# Reshaping an antibody interface on a ricin B lectin domain

The surface covered by this antibody Fv centred on a glycine-rich loop bearing an aspartate, with further acidic side chains on one flank and an aromatic patch on the other. It belonged to a ricin B lectin domain-containing protein from Pseudonocardiaceae.

Target sequence: MARVCAALLIAGASLVGATGTASAAEVFQTFRNVYSGLCLDDSRDFSVRTFHCNGTNYQRWGVTVWNDGTRQLRNVATNRCLGARKYGAGGVLTSGACGPSSVMSWYVRRAPNGIWFESQEVHADCLVDDGGDYAGGNYVGLTSCIGGHYPTDIAWG

Starting Fv: VH: EVQLVESGGGLVRPGRSLRLSCTVSGFTLSDYKISWVRQAPGKGLEWISFIRPTIYGGTKEYAASVKGRFTISRDDSKNIAYLQMNSLKTEDTAVYYCTRSGGRLRLILIPKGMDVWGQGTTVTVSS VL: DIQMTQSPSSLSASVGDRVTITCRTSQDISKFLAWYQQKPGKAPKLLIFDASTLHTGVPSRFSGSGSGTVFTLTISSLQPEDFAAYYCQQRYSVPLTFGQGTRLEIK

Predicted starting complex, target first:
Amino acid sequence: MARVCAALLIAGASLVGATGTASAAEVFQTFRNVYSGLCLDDSRDFSVRTFHCNGTNYQRWGVTVWNDGTRQLRNVATNRCLGARKYGAGGVLTSGACGPSSVMSWYVRRAPNGIWFESQEVHADCLVDDGGDYAGGNYVGLTSCIGGHYPTDIAWG
Amino acid sequence: EVQLVESGGGLVRPGRSLRLSCTVSGFTLSDYKISWVRQAPGKGLEWISFIRPTIYGGTKEYAASVKGRFTISRDDSKNIAYLQMNSLKTEDTAVYYCTRSGGRLRLILIPKGMDVWGQGTTVTVSS
Amino acid sequence: DIQMTQSPSSLSASVGDRVTITCRTSQDISKFLAWYQQKPGKAPKLLIFDASTLHTGVPSRFSGSGSGTVFTLTISSLQPEDFAAYYCQQRYSVPLTFGQGTRLEIK
């Protein structure tokens, strides 16, 4: 889905400032948390969590790369995108309609222990497997990307 | 010291209501799922409800035997969780335990079970 | 609902014996099984979670194994303080369900 036709492209116009335009077709991936070994999972019955890796569409994510290098994470089973919105001094996860908003966009950070997803909307907060006992898996939330020791609970592979 | 203490049990007639409280100390209630589990005299354990941590939306689940009659809630500022029990039946007679599970525990082993329990409060429903 | 069936329902054993309790589930629950010990008049205590992970402070004579639909709790050398009821619980889906319990008596 091209959400911004950079009308600047073919007439020799500069492509300066184009955002929200997808750079390629969706690539499908699974995301396993380095700390827990559990896979990122979304379902209408349980919402977003991590859960035992099972190869289902509930754990399959369509990844779109936008022109600014951020990613959209669309769950194949629910057709919802994972996002983050501001809440108090930090943020809270949300899921909903896919699109080019900063709420639904993630920076991918490459670290020695895996990849980190930093929210575009909630600056310096990363997607975390927060542990706990959801009922068949762990809670997923947001936490500071800054840990000093390459925290494994925000690392995905 | 991590502790949960139930209160509010007693003898009531069928059809009446009762509210149980679960007062916690030694941990941040808002980070934990709180569950109610009951045990009828001479019987095994029965899960009846839980309420998830507030920071994850505070969602509630119920066993079929109590859905529509019981309501779980939490007041994190007072460190108390509640079980409102309406339309009580004789089969609701049991010891009621509150228990916690799975809190917010970054980078440490996280128990996937009910790791701390209260001592229980007895509810007797009889005519 | 996921049904949990423990066997045996009761047993007697001597101090030092090896004891095994089995929990069978009506559907695959992966590793999402916990074991609890309950002494008379007391609240249950968590022994094992994720089928085989020993909870902090639980003696190493306790161990758990299994995945899917068949799980076991083993006490390798029974001690007098192990007289209790033992319950398995699935934590895979709501409603969370317990086995009917196993009463262990020490001779």

All structures and binding outcomes here were predicted, and none was measured. HC and LC mark the antibody's heavy and light chains, numbered sequentially along each chain. Each variant was built on the best design so far, called the parent.

## HC L107P and LC L96Y

HC L107 in CDR-H3 lay against target D153, while LC L96 in CDR-L3 grazed target A135. The predicted outcome for engagement was a loss, and the parent was kept. No reliable pose emerged. Proline may have distorted CDR-H3, or tyrosine may have crowded the central loop.

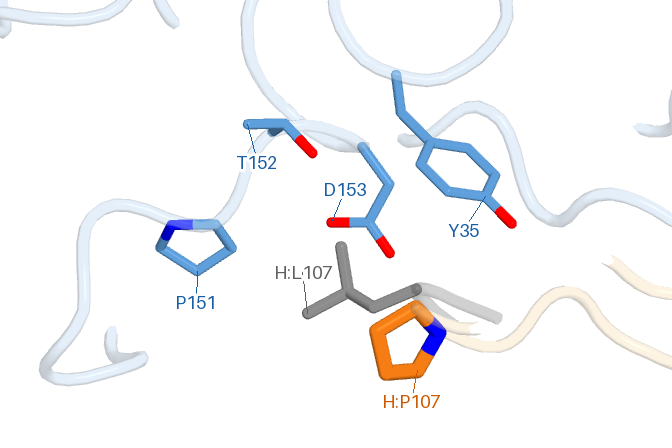
HC L107P overlaid on the parent's pose near target Y35 and D153, with the old side chain gray, the new one orange and target residues blue. Dashes in these pictures mark polar contacts in a single prediction; only those that persist from model to model count as bonds in the text.

## HC F50L and HC R52N

In CDR-H2, F50 rested on target A135, and R52 lay along target Y134, hydrogen-bonding to its backbone. The variant was predicted to bind far less readily and could not be placed with confidence. The shorter side chains plausibly fell short of the loop.

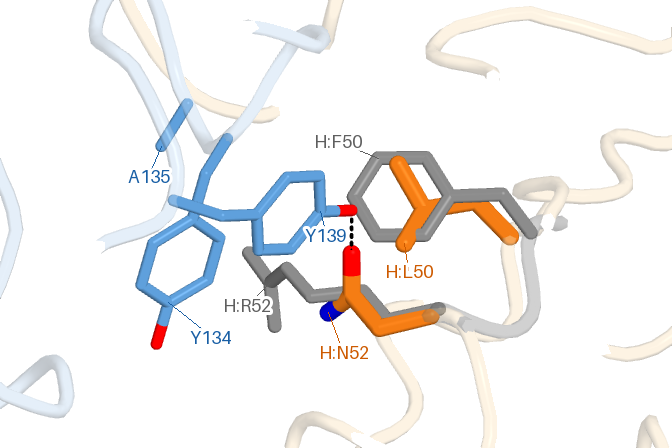
HC F50L and R52N beside target Y134, A135 and Y139.

## HC G102A and LC F32L

HC G102 in CDR-H3 skimmed target G132, D133 and Y139, and LC F32 in CDR-L1 met target H52. The modelled variant badly underperformed the parent, with no dependable pose. Either the loss of glycine's flexibility or the removal of an aromatic face could have been responsible.

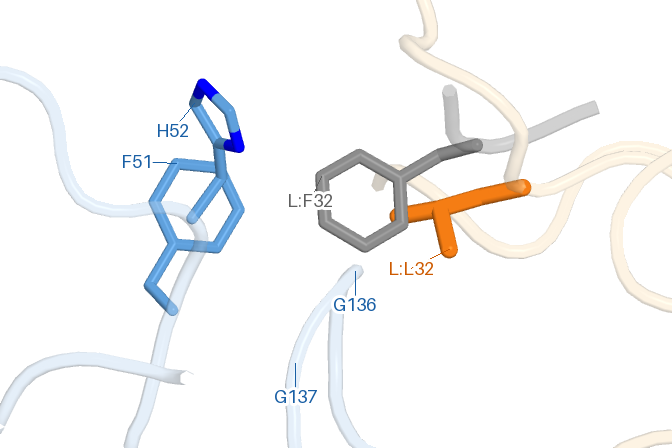
LC F32L with target F51, H52, G136 and G137.

## HC G103R and LC S30Y

HC G103 in CDR-H3 brushed target D130 and G132, while LC S30 in CDR-L1 sat against target H52. Expected affinity increased, and this variant became the parent. LC Y30 kept the histidine contact, perhaps offering it a broader surface. HC R103 found no steady partner, though its charge may have suited the acidic neighbourhood. Neither substitution was tested alone.

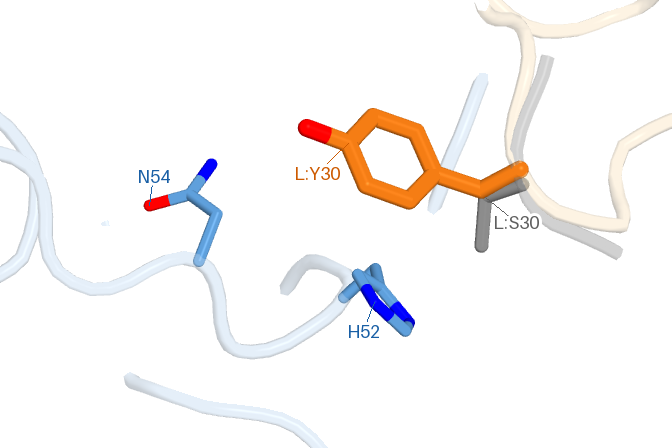
LC S30Y beside target H52 and N54.

## HC L107V and LC Y92D

HC L107 now touched target Y35 as well as D153, and LC Y92 in CDR-L3 leaned on target F51. The computed result was a large loss of engagement, leaving the pose uncertain. Valine has less reach than leucine, and aspartate was probably a poor partner for a phenyl ring.

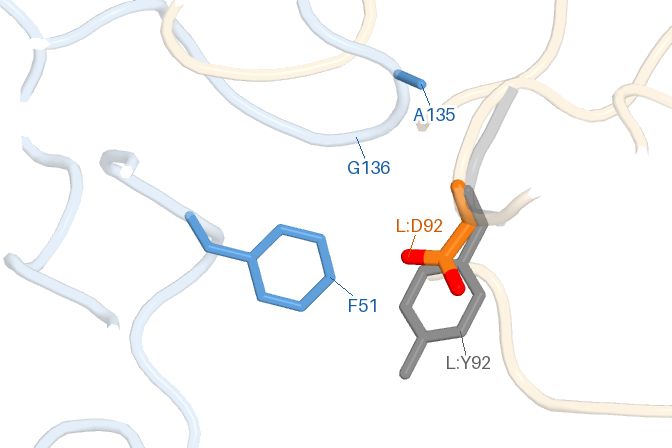
LC Y92D superposed on the parent's pose, near target F51, A135 and G136.

## HC G102R and HC I110E

Both CDR-H3 residues lightly touched target G132, and HC G102 also reached target D133. The variant was predicted to bind less readily. HC R102 made only the same glancing contacts, and HC E110 made no lasting ones. The contacts explained little, although glutamate may have been unwelcome near an acidic surface.

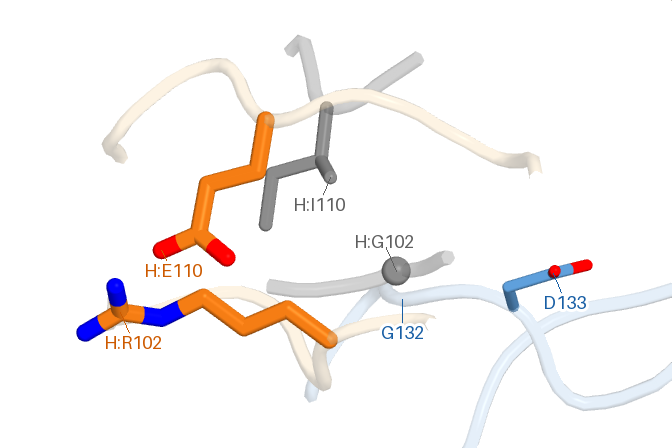
HC G102R and I110E with target G132 and D133.

## HC L109Y and HC K112N

In CDR-H3, L109 grazed target Y35, while K112 lay across target D133 and hydrogen-bonded to N138 and the backbones of G132 and G137. In the prediction, this variant underperformed the parent. HC Y109 had no stable contact, and HC N112 kept only the G132 bond. The pose shifted: HC K33 settled against target D133, but HC L107 left target Y35 and LC F32 left target F51. Short, neutral asparagine probably could not span the loop as lysine had.

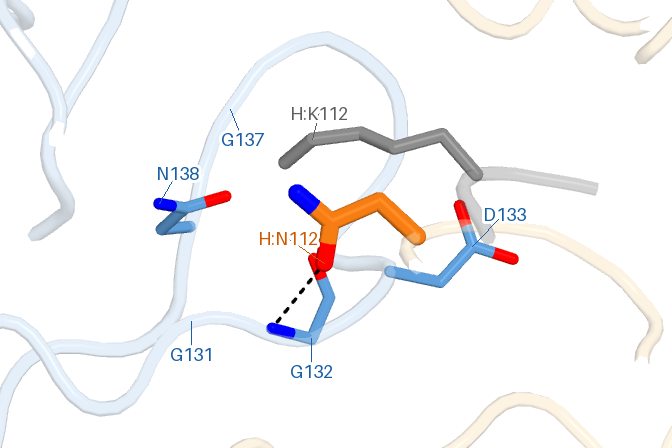
HC K112N among target G132, D133, G137 and N138.

## HC F50S and LC Y92R

These substitutions removed the rings that covered target A135 and F51, respectively. Predicted affinity fell sharply, and no trustworthy pose was found. A small polar residue and a charged one presumably made poor replacements against those nonpolar side chains.

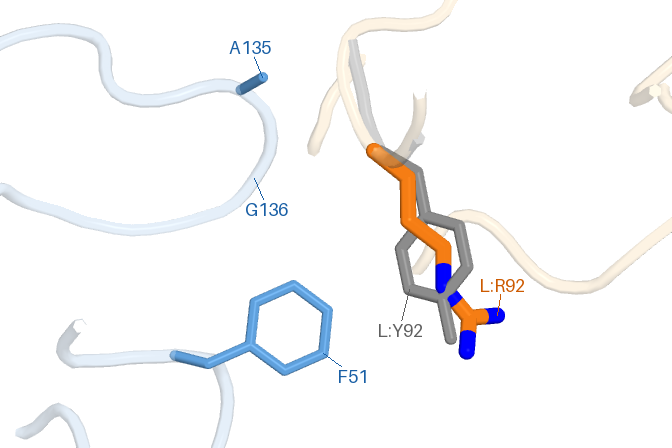
LC Y92R laid onto the parent's pose beside target F51, A135 and G136.

## LC R91W and LC Y92L

In CDR-L3, R91 formed a salt bridge with target D133 and a backbone-to-backbone hydrogen bond with G136, while LC Y92 contacted target F51. The outcome for modelled engagement was a large loss, without a credible pose. Tryptophan may have been too bulky beside the loop, and leucine may have covered F51 less well.

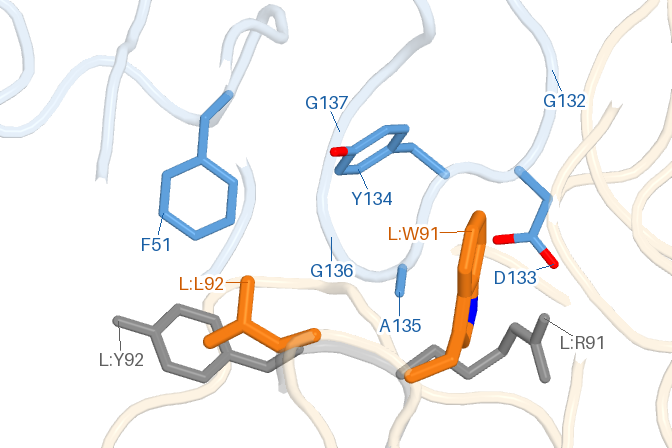
LC R91W and Y92L overlaid on the parent's pose, with target F51, D133 and G136.

## HC R52G and LC Y92F

HC R52 held the backbone of target Y134 and lay against Y134 and Y139; LC Y92 met target F51. The variant was predicted to bind much less readily, and its placement was unresolved. Since phenylalanine preserved the ring, removing the arginine seemed the likelier cause, but the missing hydroxyl could also have mattered.

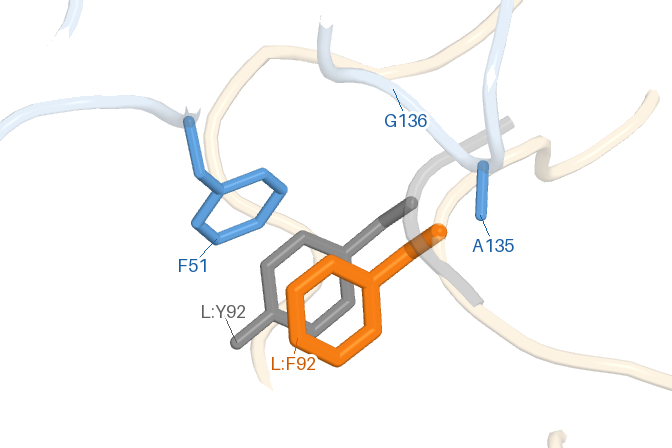
LC Y92F near target F51, A135 and G136.

## HC G102D and HC L107N

HC G102 skirted target G132 and D133, and HC L107 nestled against target Y35 and D153. The computed variant fell far behind the parent and gave no reliable contacts. The new aspartate may have been repelled by D133, while asparagine gave up leucine's nonpolar surface.

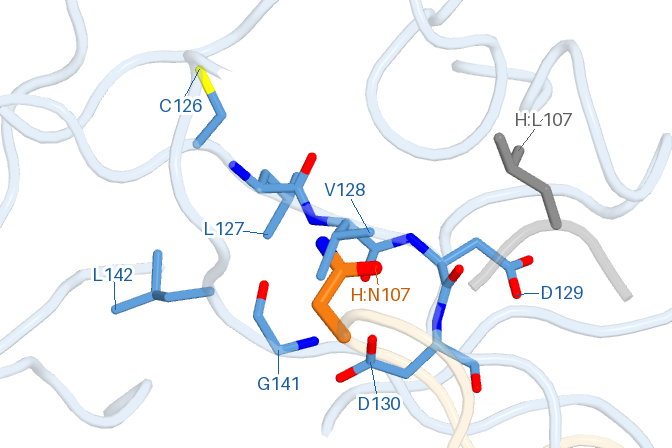
HC L107N superposed on the parent's pose, with target C126 through D130, G141 and L142.

## HC R52L and LC Y92M

HC R52 engaged target Y134 and Y139, and LC Y92 rested on target F51. Expected affinity decreased steeply, and the binding geometry was uncertain. Leucine's side chain cannot donate a hydrogen bond and methionine has no ring, so hydrophobicity alone apparently did not suffice at one or both sites.

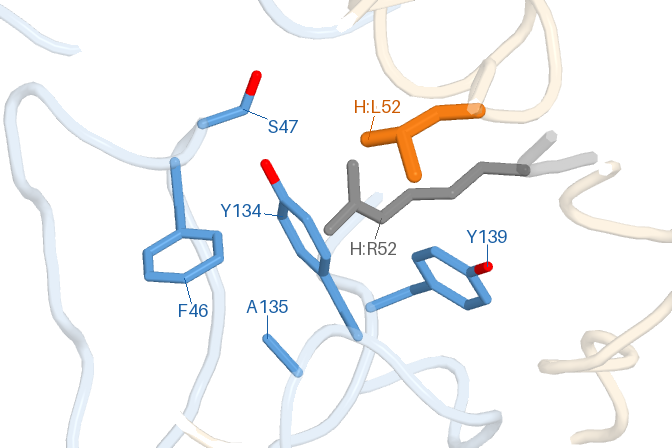
HC R52L with target F46, Y134, A135 and Y139.

## LC Y92L and LC S93I

These CDR-L3 neighbours touched target F51 and F46, respectively. The predicted effect on engagement was a large loss, with no convincing pose. Losing the tyrosine was a plausible cause, although branched isoleucine might also have crowded F46.

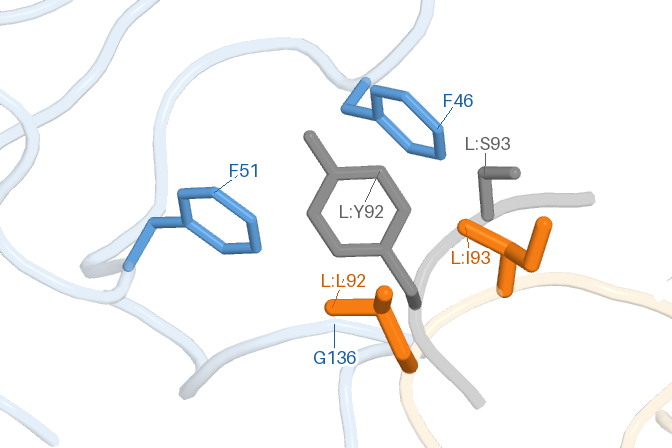
LC Y92L and S93I beside target F46, F51 and G136.

## HC K112R and LC R91S

HC K112 hydrogen-bonded to target G132, G137 and N138 and lay on D133, the aspartate with which LC R91 formed its salt bridge. The variant was predicted to bind more readily and became the parent. HC R112 kept all of lysine's contacts, while LC S91 lost the salt bridge but retained the backbone bond to target G136. HC K33 now pressed against D133, and LC F32 exchanged target G136 for L38 and G137. The guanidinium may have bridged the loop better, or serine may have relieved crowding.

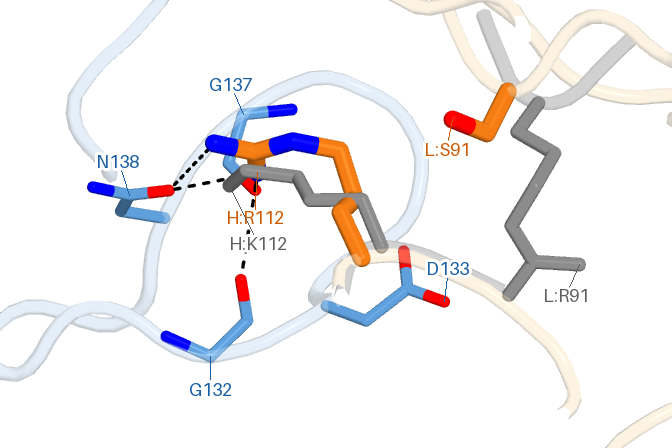
HC K112R and LC R91S around target G132, D133, G137 and N138.

## HC L105R and HC I110T

Neither CDR-H3 residue touched the target consistently in this parent. The variant was predicted to outbind the parent and was carried forward. The new residues had no steady contacts either, but the backbone of HC L107 gained a hydrogen bond to target Y35. The benefit was presumably indirect, through loop conformation or added positive charge near an acidic surface.

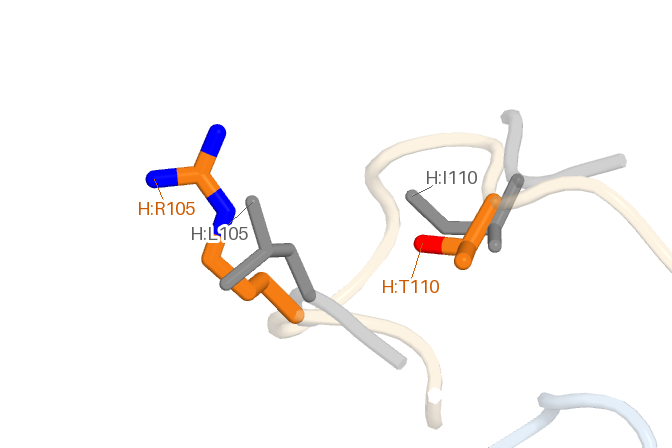
HC L105R and I110T, with no target residue close enough to be drawn.

## The resulting design and what the target favored

That variant was the best overall, with a confidently modelled interface and far better predicted binding than the starting Fv. It carried HC G103R, L105R, I110T and K112R, together with LC S30Y and R91S.

Final Fv: VH: EVQLVESGGGLVRPGRSLRLSCTVSGFTLSDYKISWVRQAPGKGLEWISFIRPTIYGGTKEYAASVKGRFTISRDDSKNIAYLQMNSLKTEDTAVYYCTRSGRRRRLILTPRGMDVWGQGTTVTVSS VL: DIQMTQSPSSLSASVGDRVTITCRTSQDIYKFLAWYQQKPGKAPKLLIFDASTLHTGVPSRFSGSGSGTVFTLTISSLQPEDFAAYYCQQSYSVPLTFGQGTRLEIK

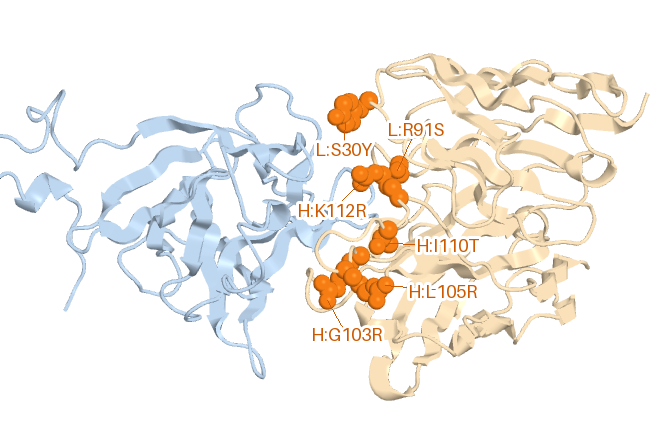
The whole final complex, with the target pale blue, the binder pale orange and side chains that differ from the start as orange spheres.

The predictions favored surrounding the target's central loop with hydrogen-bond donors and positive charge. HC K33, S101 and the backbone of G113 converged on target D133, while a long basic side chain at HC 112 tied together target G132, G137 and N138. The preferred CDR-H2 kept phenylalanine at 50 against target A135 and arginine at 52 along target Y134.

On the acidic flank, HC Y56 and R104 met target D130, and HC R106 paired with target D153, though none of these was varied. Leucine remained the favored residue at HC 107, against target Y35 and D153. On the aromatic flank, the predictions favored rings at LC 30, 32 and 92. LC Y92 ended up against target F51 and hydrogen-bonded to H52, which suggested a use for both its ring and its hydroxyl.

Predicted binding suffered in every variant that replaced HC F50, R52, G102 or L107, or LC Y92, and in every one that added an acidic residue. Substitutions always came in pairs, so these were cautions rather than isolated effects. The salt bridge from LC 91 was dispensable, at least alongside HC R112. Beyond that pair, the predictions favored leaving the core intact and placing basic or small polar side chains at CDR-H3 positions 103, 105 and 110, where direct contact was slight or absent.